Student: The target is a thioesterase from Hyphomicrobiales: MAETGRIDISEVQVAYRDIDMHGFLHSHAYLAYAEAALLQFWRHRPRVEDEPLFVVRKVECGYHRGLKLDEIARLTVRIDKIGGRSVGFNVLIEVEKELAADVEMTWMAADPESREPAPLPEEIRDWLYQFLP

The starting binder is a nanobody, numbered sequentially along its chain: QVQLVESGGGSAQPGGSLRLSCAVSGSNIGDLVVGWFRQAPGKQRELVARIMVEVNLINYADSVKGRFTISRDNGWNTVYLQSNSLKPEDSAVYYCNVEPAWVGLGSGYQYWGQGTQVTVSS

Here is the predicted structure of the unmutated complex.
């Protein structure tokens, strides 16, 4: 029986190229950081034959605190929901345990050829369950 | 045709430092995730540190956090592992690994180096 509550954490030091004119992280950079963290998480999935495409269906970002140059952001990937054909992720972005942003991202599985919705492979669903709260 | 050349391994005293290098040819490291893994005799290969170079997103194993630092030099197309405060349990063969950073579905290739030995005396 697989355990739940596994945690995936990564970090990014805020770089000058990501800073806006006011000295804070660009709003779109939060999304880029979250997507990078999610992609690193995804690399650990079980590999299966004939995987579907995963297409972003929805992105929603809540901004709570600006980030400044050289601050180290800690990104935690969480699973909010596992559907038959979709996965709902939430990426928390924190600095020194203070929440800076939360990025919700929904992926939909689709057949590579027809582009119609396709079921999540069972092995991947089972793996994802380990990361539910 | 991605190729990896690891260097910088050797012997160290406890508390010492080594700097490992992974020089990459055949692909720009800005397009890659570059990782350092290690394997001690009788143990499974384990992740030590990994960087998605374009975004500078880094993961460290808990056992090395605060002691090891991964970095890169895009001009030399090289990724480094600065290994400080070395302990005997850090002794292992260290391997560089690369894979594409921004891949869609199922297209990830991986390349591994030949490994470089790190030995920390007790």
């Amino acid at each position: 029986m697989a355990e739940t509550g596994r945690i995936d954490i990564s970090e990014v030091q805020v770089a000058y190229r990501d800073i806006d004119m006011h000295g804070f992280l660009h709003s779109h950079a939060y999304l880029a950081y979250a997507e990078a963290a999610l992609l690193q998480f995804w690399r650990h999935r079980p590999r299966v034959e004939d995987e579907p495409l995963f297409v972003v269906r929805k992105v929603e970002c809540g901004y709570h605190r600006g980030l400044k140059l050289d601050e180290i952001a800690r990104l935690t990937v969480r699973i909010d929901k596992i559907g038959g054909r979709s996965v709902g992720f939430n990426v928390l972005i924190e600095v020194e345990k203070e929440l800076a942003a939360d990025v919700e991202m929904t992926w939909m599985a689709a057949d590579p050829e027809s582009r119609e919705p396709a079921p999540l492979p069972e092995e991947i669903r089972d793996w994802l369950y380990q990361f539910l709260p | 045709q991605v190729q990896l050349v690891e260097s910088g391994g050797g012997s160290a005293q406890p508390g010492g430092s080594l700097r490992l290098s992974c020089a990459v040819s055949g692909s720009n490291i800005g397009d890659l995730v570059v990782g350092w893994f290690r394997q001690a005799p009788g143990k499974q290969r384990e992740l030590v540190a990994r960087i998605m170079v374009e975004v500078n997103l880094i993961n460290y194993a808990d056992s090395v956090k605060g002691r090891f630092t991964i970095s890169r030099d895009n001009g030399w197309n090289t990724v480094y592992l600065q290994s400080n405060s070395l302990k005997p349990e850090d002794s292992a063969v260290y391997y560089c690994n690369v894979e594409p950073a921004w891949v869609g579905l199922g297209s990830g290739y991986q390349y591994w180096g030949q490994g470089t030995q790190v030995t920390v005396s007790s």

Tutor: However plausible they look, the structures and binding effects here are all computed, not measured.

Student: Would E54→D with G104→R tighten or loosen the nanobody's grip?

Tutor: Tighten it greatly, by prediction, so both carry forward. G104 has no stable contact, whereas R104 forms a salt bridge with target E35, rests against L39 and W107, and hydrogen-bonds to F54's backbone and, through its own backbone, to W42. Binder E54 only grazes target R17, while D54 makes a salt bridge and a backbone hydrogen bond with it. Either mutation could contribute.

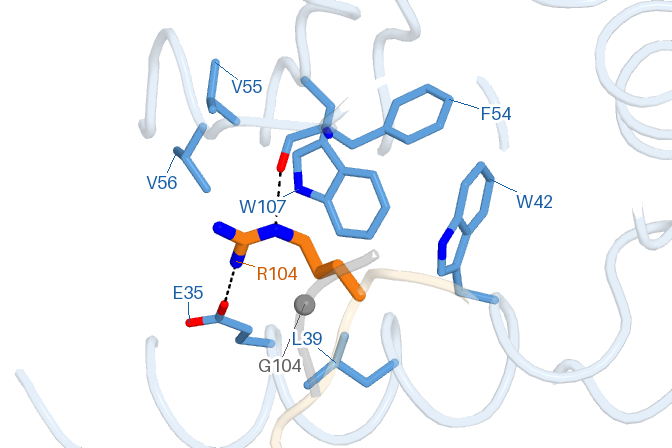
G104→R is shown near target E35, L39 and W107, with the old residue gray, the new orange and the target's blue. Here and below, any dashes link polar atoms that lie close in one sampled model; the text follows the consensus of the predictions, so the two can differ.

Student: In which direction does R50→T push binding?

Tutor: Sharply downward in the prediction, so R50 stays. The arginine lies against target Q40 and hydrogen-bonds to H44. Threonine bonds to Q40 but seems too short to reach H44, and binder V33 and N59 lose their Q40 contacts.

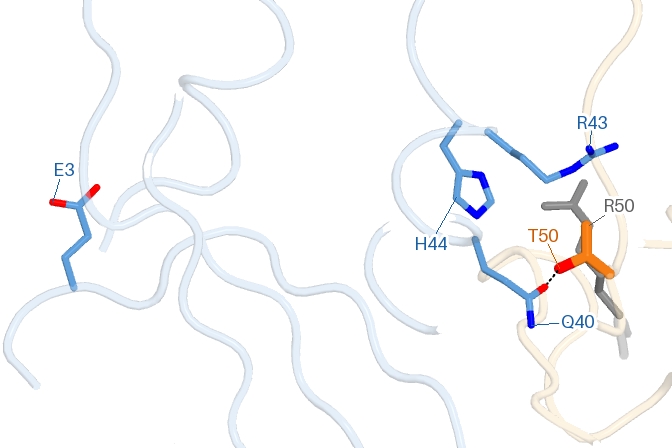
R50→T is shown with target Q40, R43 and H44.

Student: Explain what R104→F does to binding.

Tutor: It severely impairs predicted binding and is dropped. No reliable pose emerges. Phenylalanine is hydrophobic enough for target L39 and W107, but cannot pair with E35 or donate a side-chain hydrogen bond to F54's backbone, suggesting that bulk alone is insufficient.

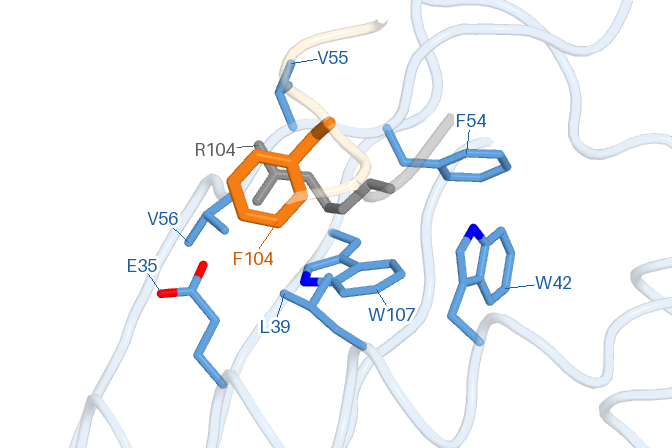
R104→F is shown among target E35, L39, F54 and W107.

Student: Is G106→R expected to increase affinity?

Tutor: Yes, an increase is expected, and it joins the best design so far. Glycine's backbone hydrogen bond to target E51 gives way to a bond to R45's backbone and packing along R45 and R47. Arginines can stack despite their like charges, and here the contacts apparently outweigh the repulsion.

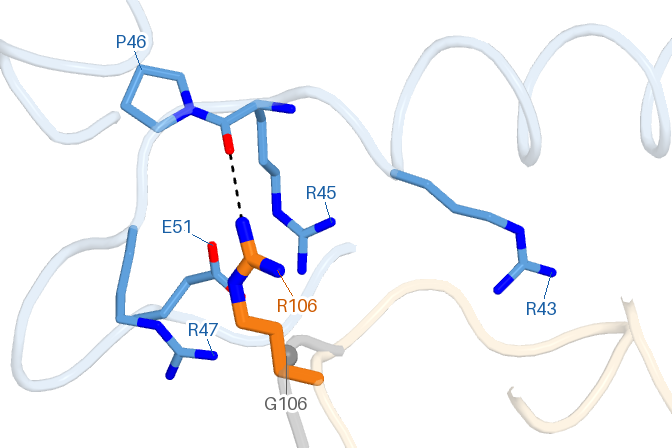
G106→R is shown beside target R45, R47 and E51.

Student: Would N56→T, L57→I and R104→K together tighten or loosen the grip?

Tutor: Loosen it greatly, the prediction says, so none is kept. The mutant cannot be placed with confidence. Beforehand, binder N56 hardly touches the target, while L57 nestles against target S10, V12, A36 and A37. Isoleucine branches differently, and lysine keeps R104's charge without its flat hydrogen-bonding head, but the blame cannot be divided.

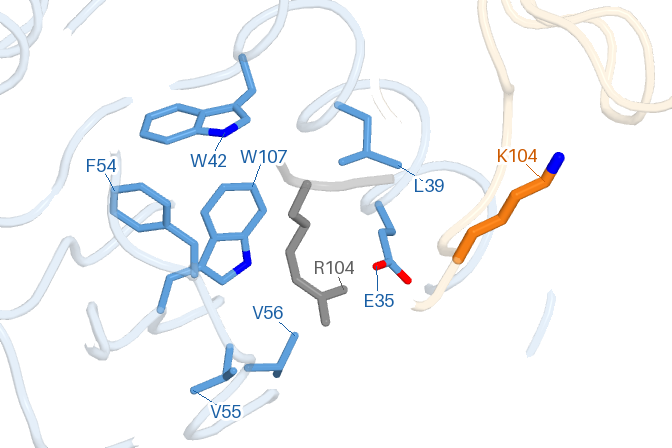
R104→K is overlaid on the earlier design's pose, near target E35, F54 and W107.

Student: In which direction do N56→R and R106→D push binding?

Tutor: Far downward, as modelled, and both are discarded. Binder R56 gains a salt bridge with target D18 but sits near the positive R17. Binder D106 might seem a natural partner for target R45 and R47, yet holds no lasting contact. Reach may matter more than charge there.

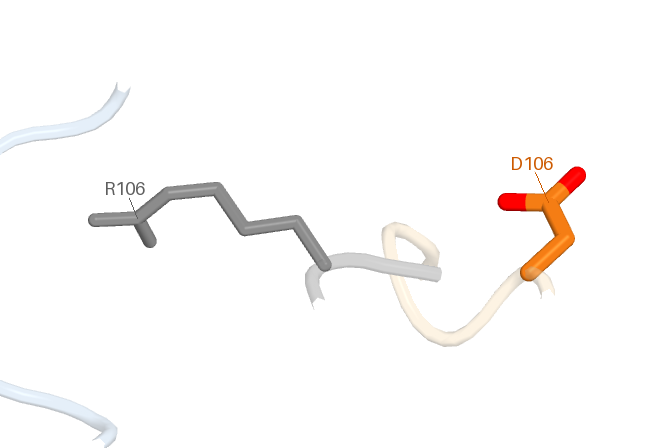
R106→D is shown with the old binder laid onto the new pose and no target residue close enough to draw.

Student: Explain what R104→S with R106→G does to binding.

Tutor: The pair greatly impairs computed binding, so both arginines stay. S104 merely brushes target L53, giving up the E35 salt bridge and the packing on L39 and W107. Binder G106 only skims target R45 and E51. Both replacements are probably too small, though this mutant cannot separate their costs.

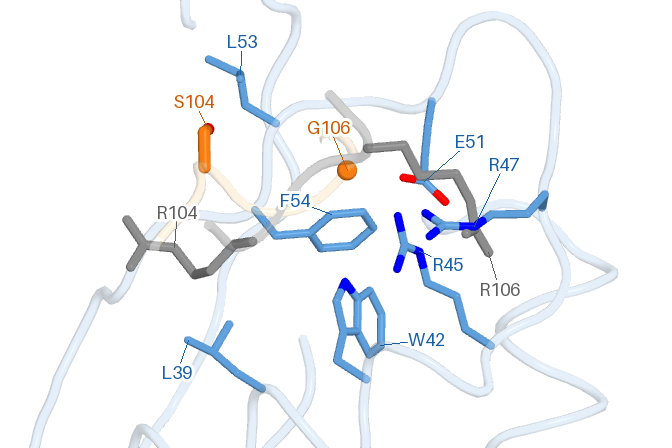
R104→S and R106→G are shown with target L39, R45, E51 and L53.

Student: Is R50→Y with R104→L expected to increase affinity?

Tutor: No; a large decrease is expected, and neither is retained. Without a trustworthy pose, only chemistry guides us. Leucine cannot reproduce R104's salt bridge to target E35, and a rigid tyrosine may fit poorly where R50 meets target Q40, R43 and H44.

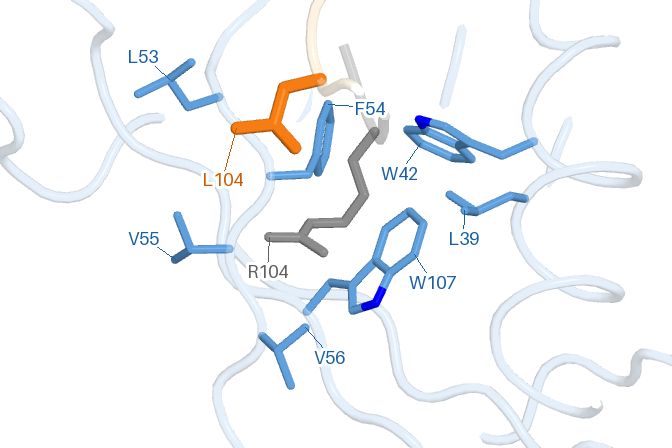
R104→L is overlaid on the earlier design's pose, near target L39, F54 and W107.

Student: Would D54→E tighten or loosen the grip?

Tutor: Loosen it, by prediction, so D54 remains. This reversal isolates the position and favors the shorter acid. In this comparison both residues make the same backbone hydrogen bond to target R17, so the local contacts don't explain the difference.

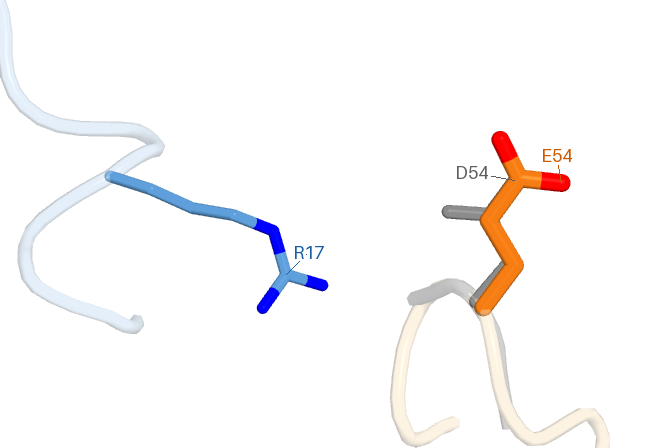
D54→E is shown beside target R17.

Student: In which direction do I58→K, V103→T and L105→I push binding?

Tutor: Upward, as computed, and all three enter the best design so far. K58 preserves the backbone pairing with target E11. Binder T103, like the valine, is barely in contact, and I105 touches target L53 more lightly than leucine does. Elsewhere, binder M52 gains packing on target Q40, and binder K65 is no longer near the like-charged target R74. Those shifts may help, but no single mutation earns the credit.

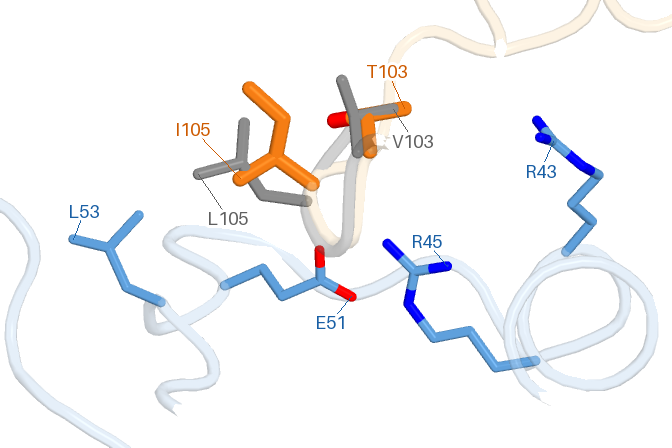
L105→I and V103→T are shown with target R43, R45, E51 and L53.

Student: Explain what R50→S with K58→R does to binding.

Tutor: It impairs predicted binding, and the pair is set aside. R58 maintains the backbone bond with target E11. Binder S50 hydrogen-bonds to target Q40 but loses H44, as threonine does, which points tentatively to position 50.

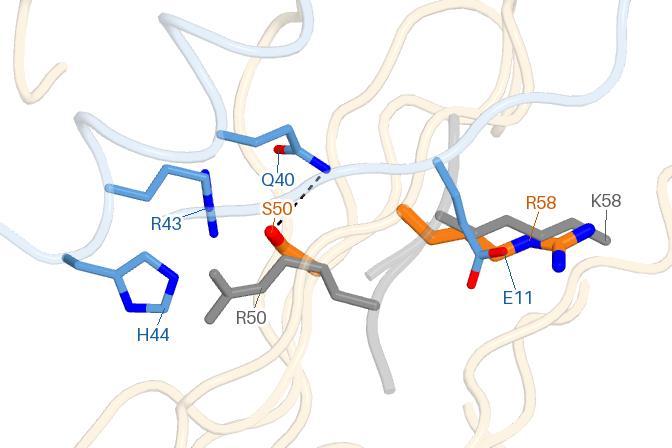
K58→R and R50→S are shown with target E11, Q40 and H44.

Student: Is R106→G expected to increase affinity?

Tutor: No; a large decrease is expected, so R106 is retained. Glycine gives up the packing along target R45 and R47 and the bond to R45's backbone, leaving only glancing contacts. As a lone mutation, it supports the value of this arginine despite its positive neighbors.

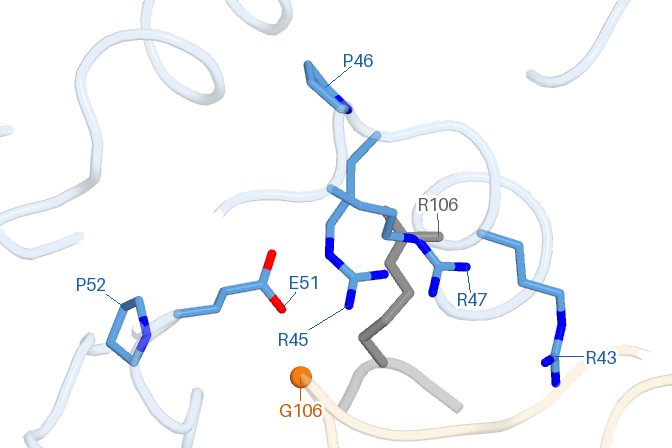
R106→G is shown near target R45, R47 and E51.

Student: Would D54→Q, L57→Y and G108→E tighten or loosen the grip?

Tutor: Loosen it substantially in the prediction, so none carries forward. There is no dependable pose to inspect. Glutamine lacks the charge for D54's salt bridge with target R17, and tyrosine may crowd L57's place against target S10, A36 and A37. Binder G108 has no stable contact to lose, and its mutation's role is unclear.

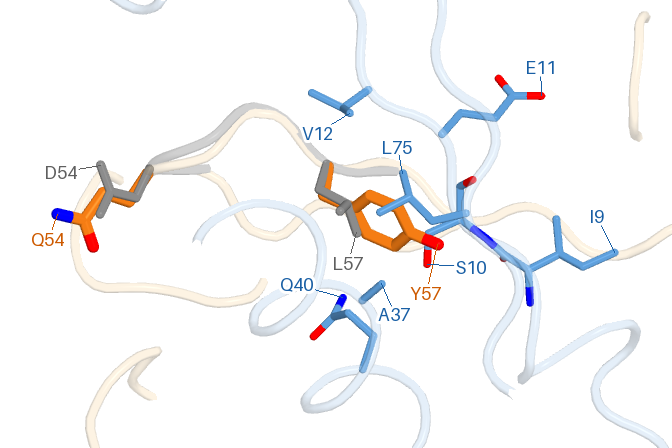
L57→Y and D54→Q are overlaid on the earlier design's pose, with target S10, V12, A37 and Q40.

Student: In which direction do M52→F, T103→F and R106→G push binding?

Tutor: Steeply downward, as modelled, leaving the best design so far unchanged. The mutant's placement is uncertain. Flexible M52 fits against target A36, L39 and Q40, where a ring might clash, while binder T103 only grazes target L39. Removing R106 is already costly alone, so neither phenylalanine can be judged.

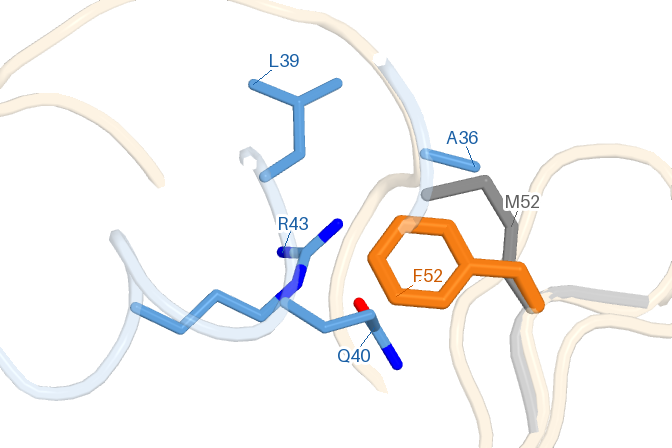
M52→F is overlaid on the earlier design's pose, near target A36, L39 and Q40.

Student: Explain what K58→I with R104→S does to binding.

Tutor: It strongly impairs computed binding, and both are dropped. I58 still pairs with the backbone of target E11, but binder S104 sustains none of arginine's contacts, and binder W102 loses its packing on target E35. The serine is the likelier cause, given the other mutants at 104.

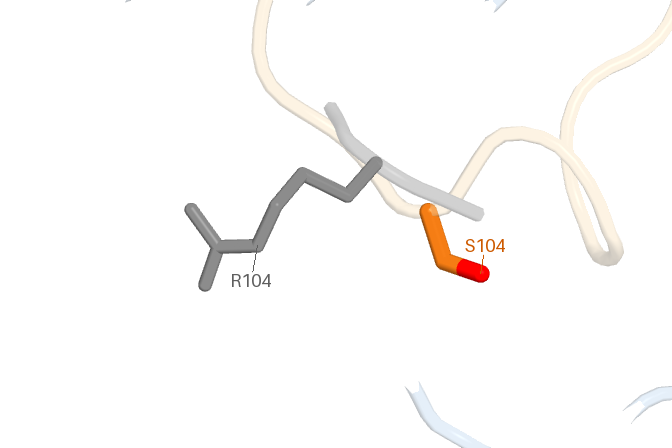
R104→S is shown with the old binder laid onto the new pose and no target residue near enough to draw.

Student: Which design comes out best overall?

Tutor: The one carrying E54→D, I58→K, V103→T, G104→R, L105→I and G106→R. It has a confidently modelled interface and is predicted to bind far better than the start: QVQLVESGGGSAQPGGSLRLSCAVSGSNIGDLVVGWFRQAPGKQRELVARIMVDVNLKNYADSVKGRFTISRDNGWNTVYLQSNSLKPEDSAVYYCNVEPAWTRIRSGYQYWGQGTQVTVSS

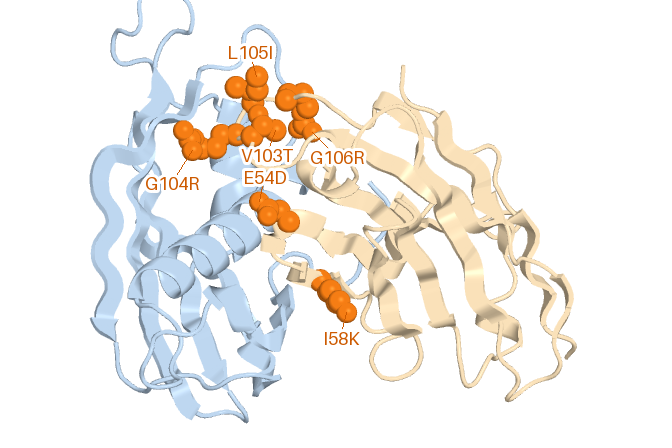
The final complex is shown with the target pale blue, the binder pale orange and side chains that differ from the start as orange spheres.

Student: What does this target want from a binder?

Tutor: The predictions favor arginine at three binder positions, apparently for its reach, packing and hydrogen bonding. R104 pairs with target E35 while lying against L39, F54 and W107. Binder R106 runs along target R45 and R47, and binder R50 spans target Q40 and H44. They also favor aspartate over glutamate at binder position 54, facing target R17.

Binder M52, L57 and W102 supply hydrophobic packing around target A36, binder N59 hydrogen-bonds to target I9, S10 and Q40, and binder E99 pairs with target R43, though none is tested alone. Binder position 58 bonds through its backbone with every side chain tried.

The predictions argue against shortening or replacing those three arginines, and against choosing a side chain by nearby charge alone.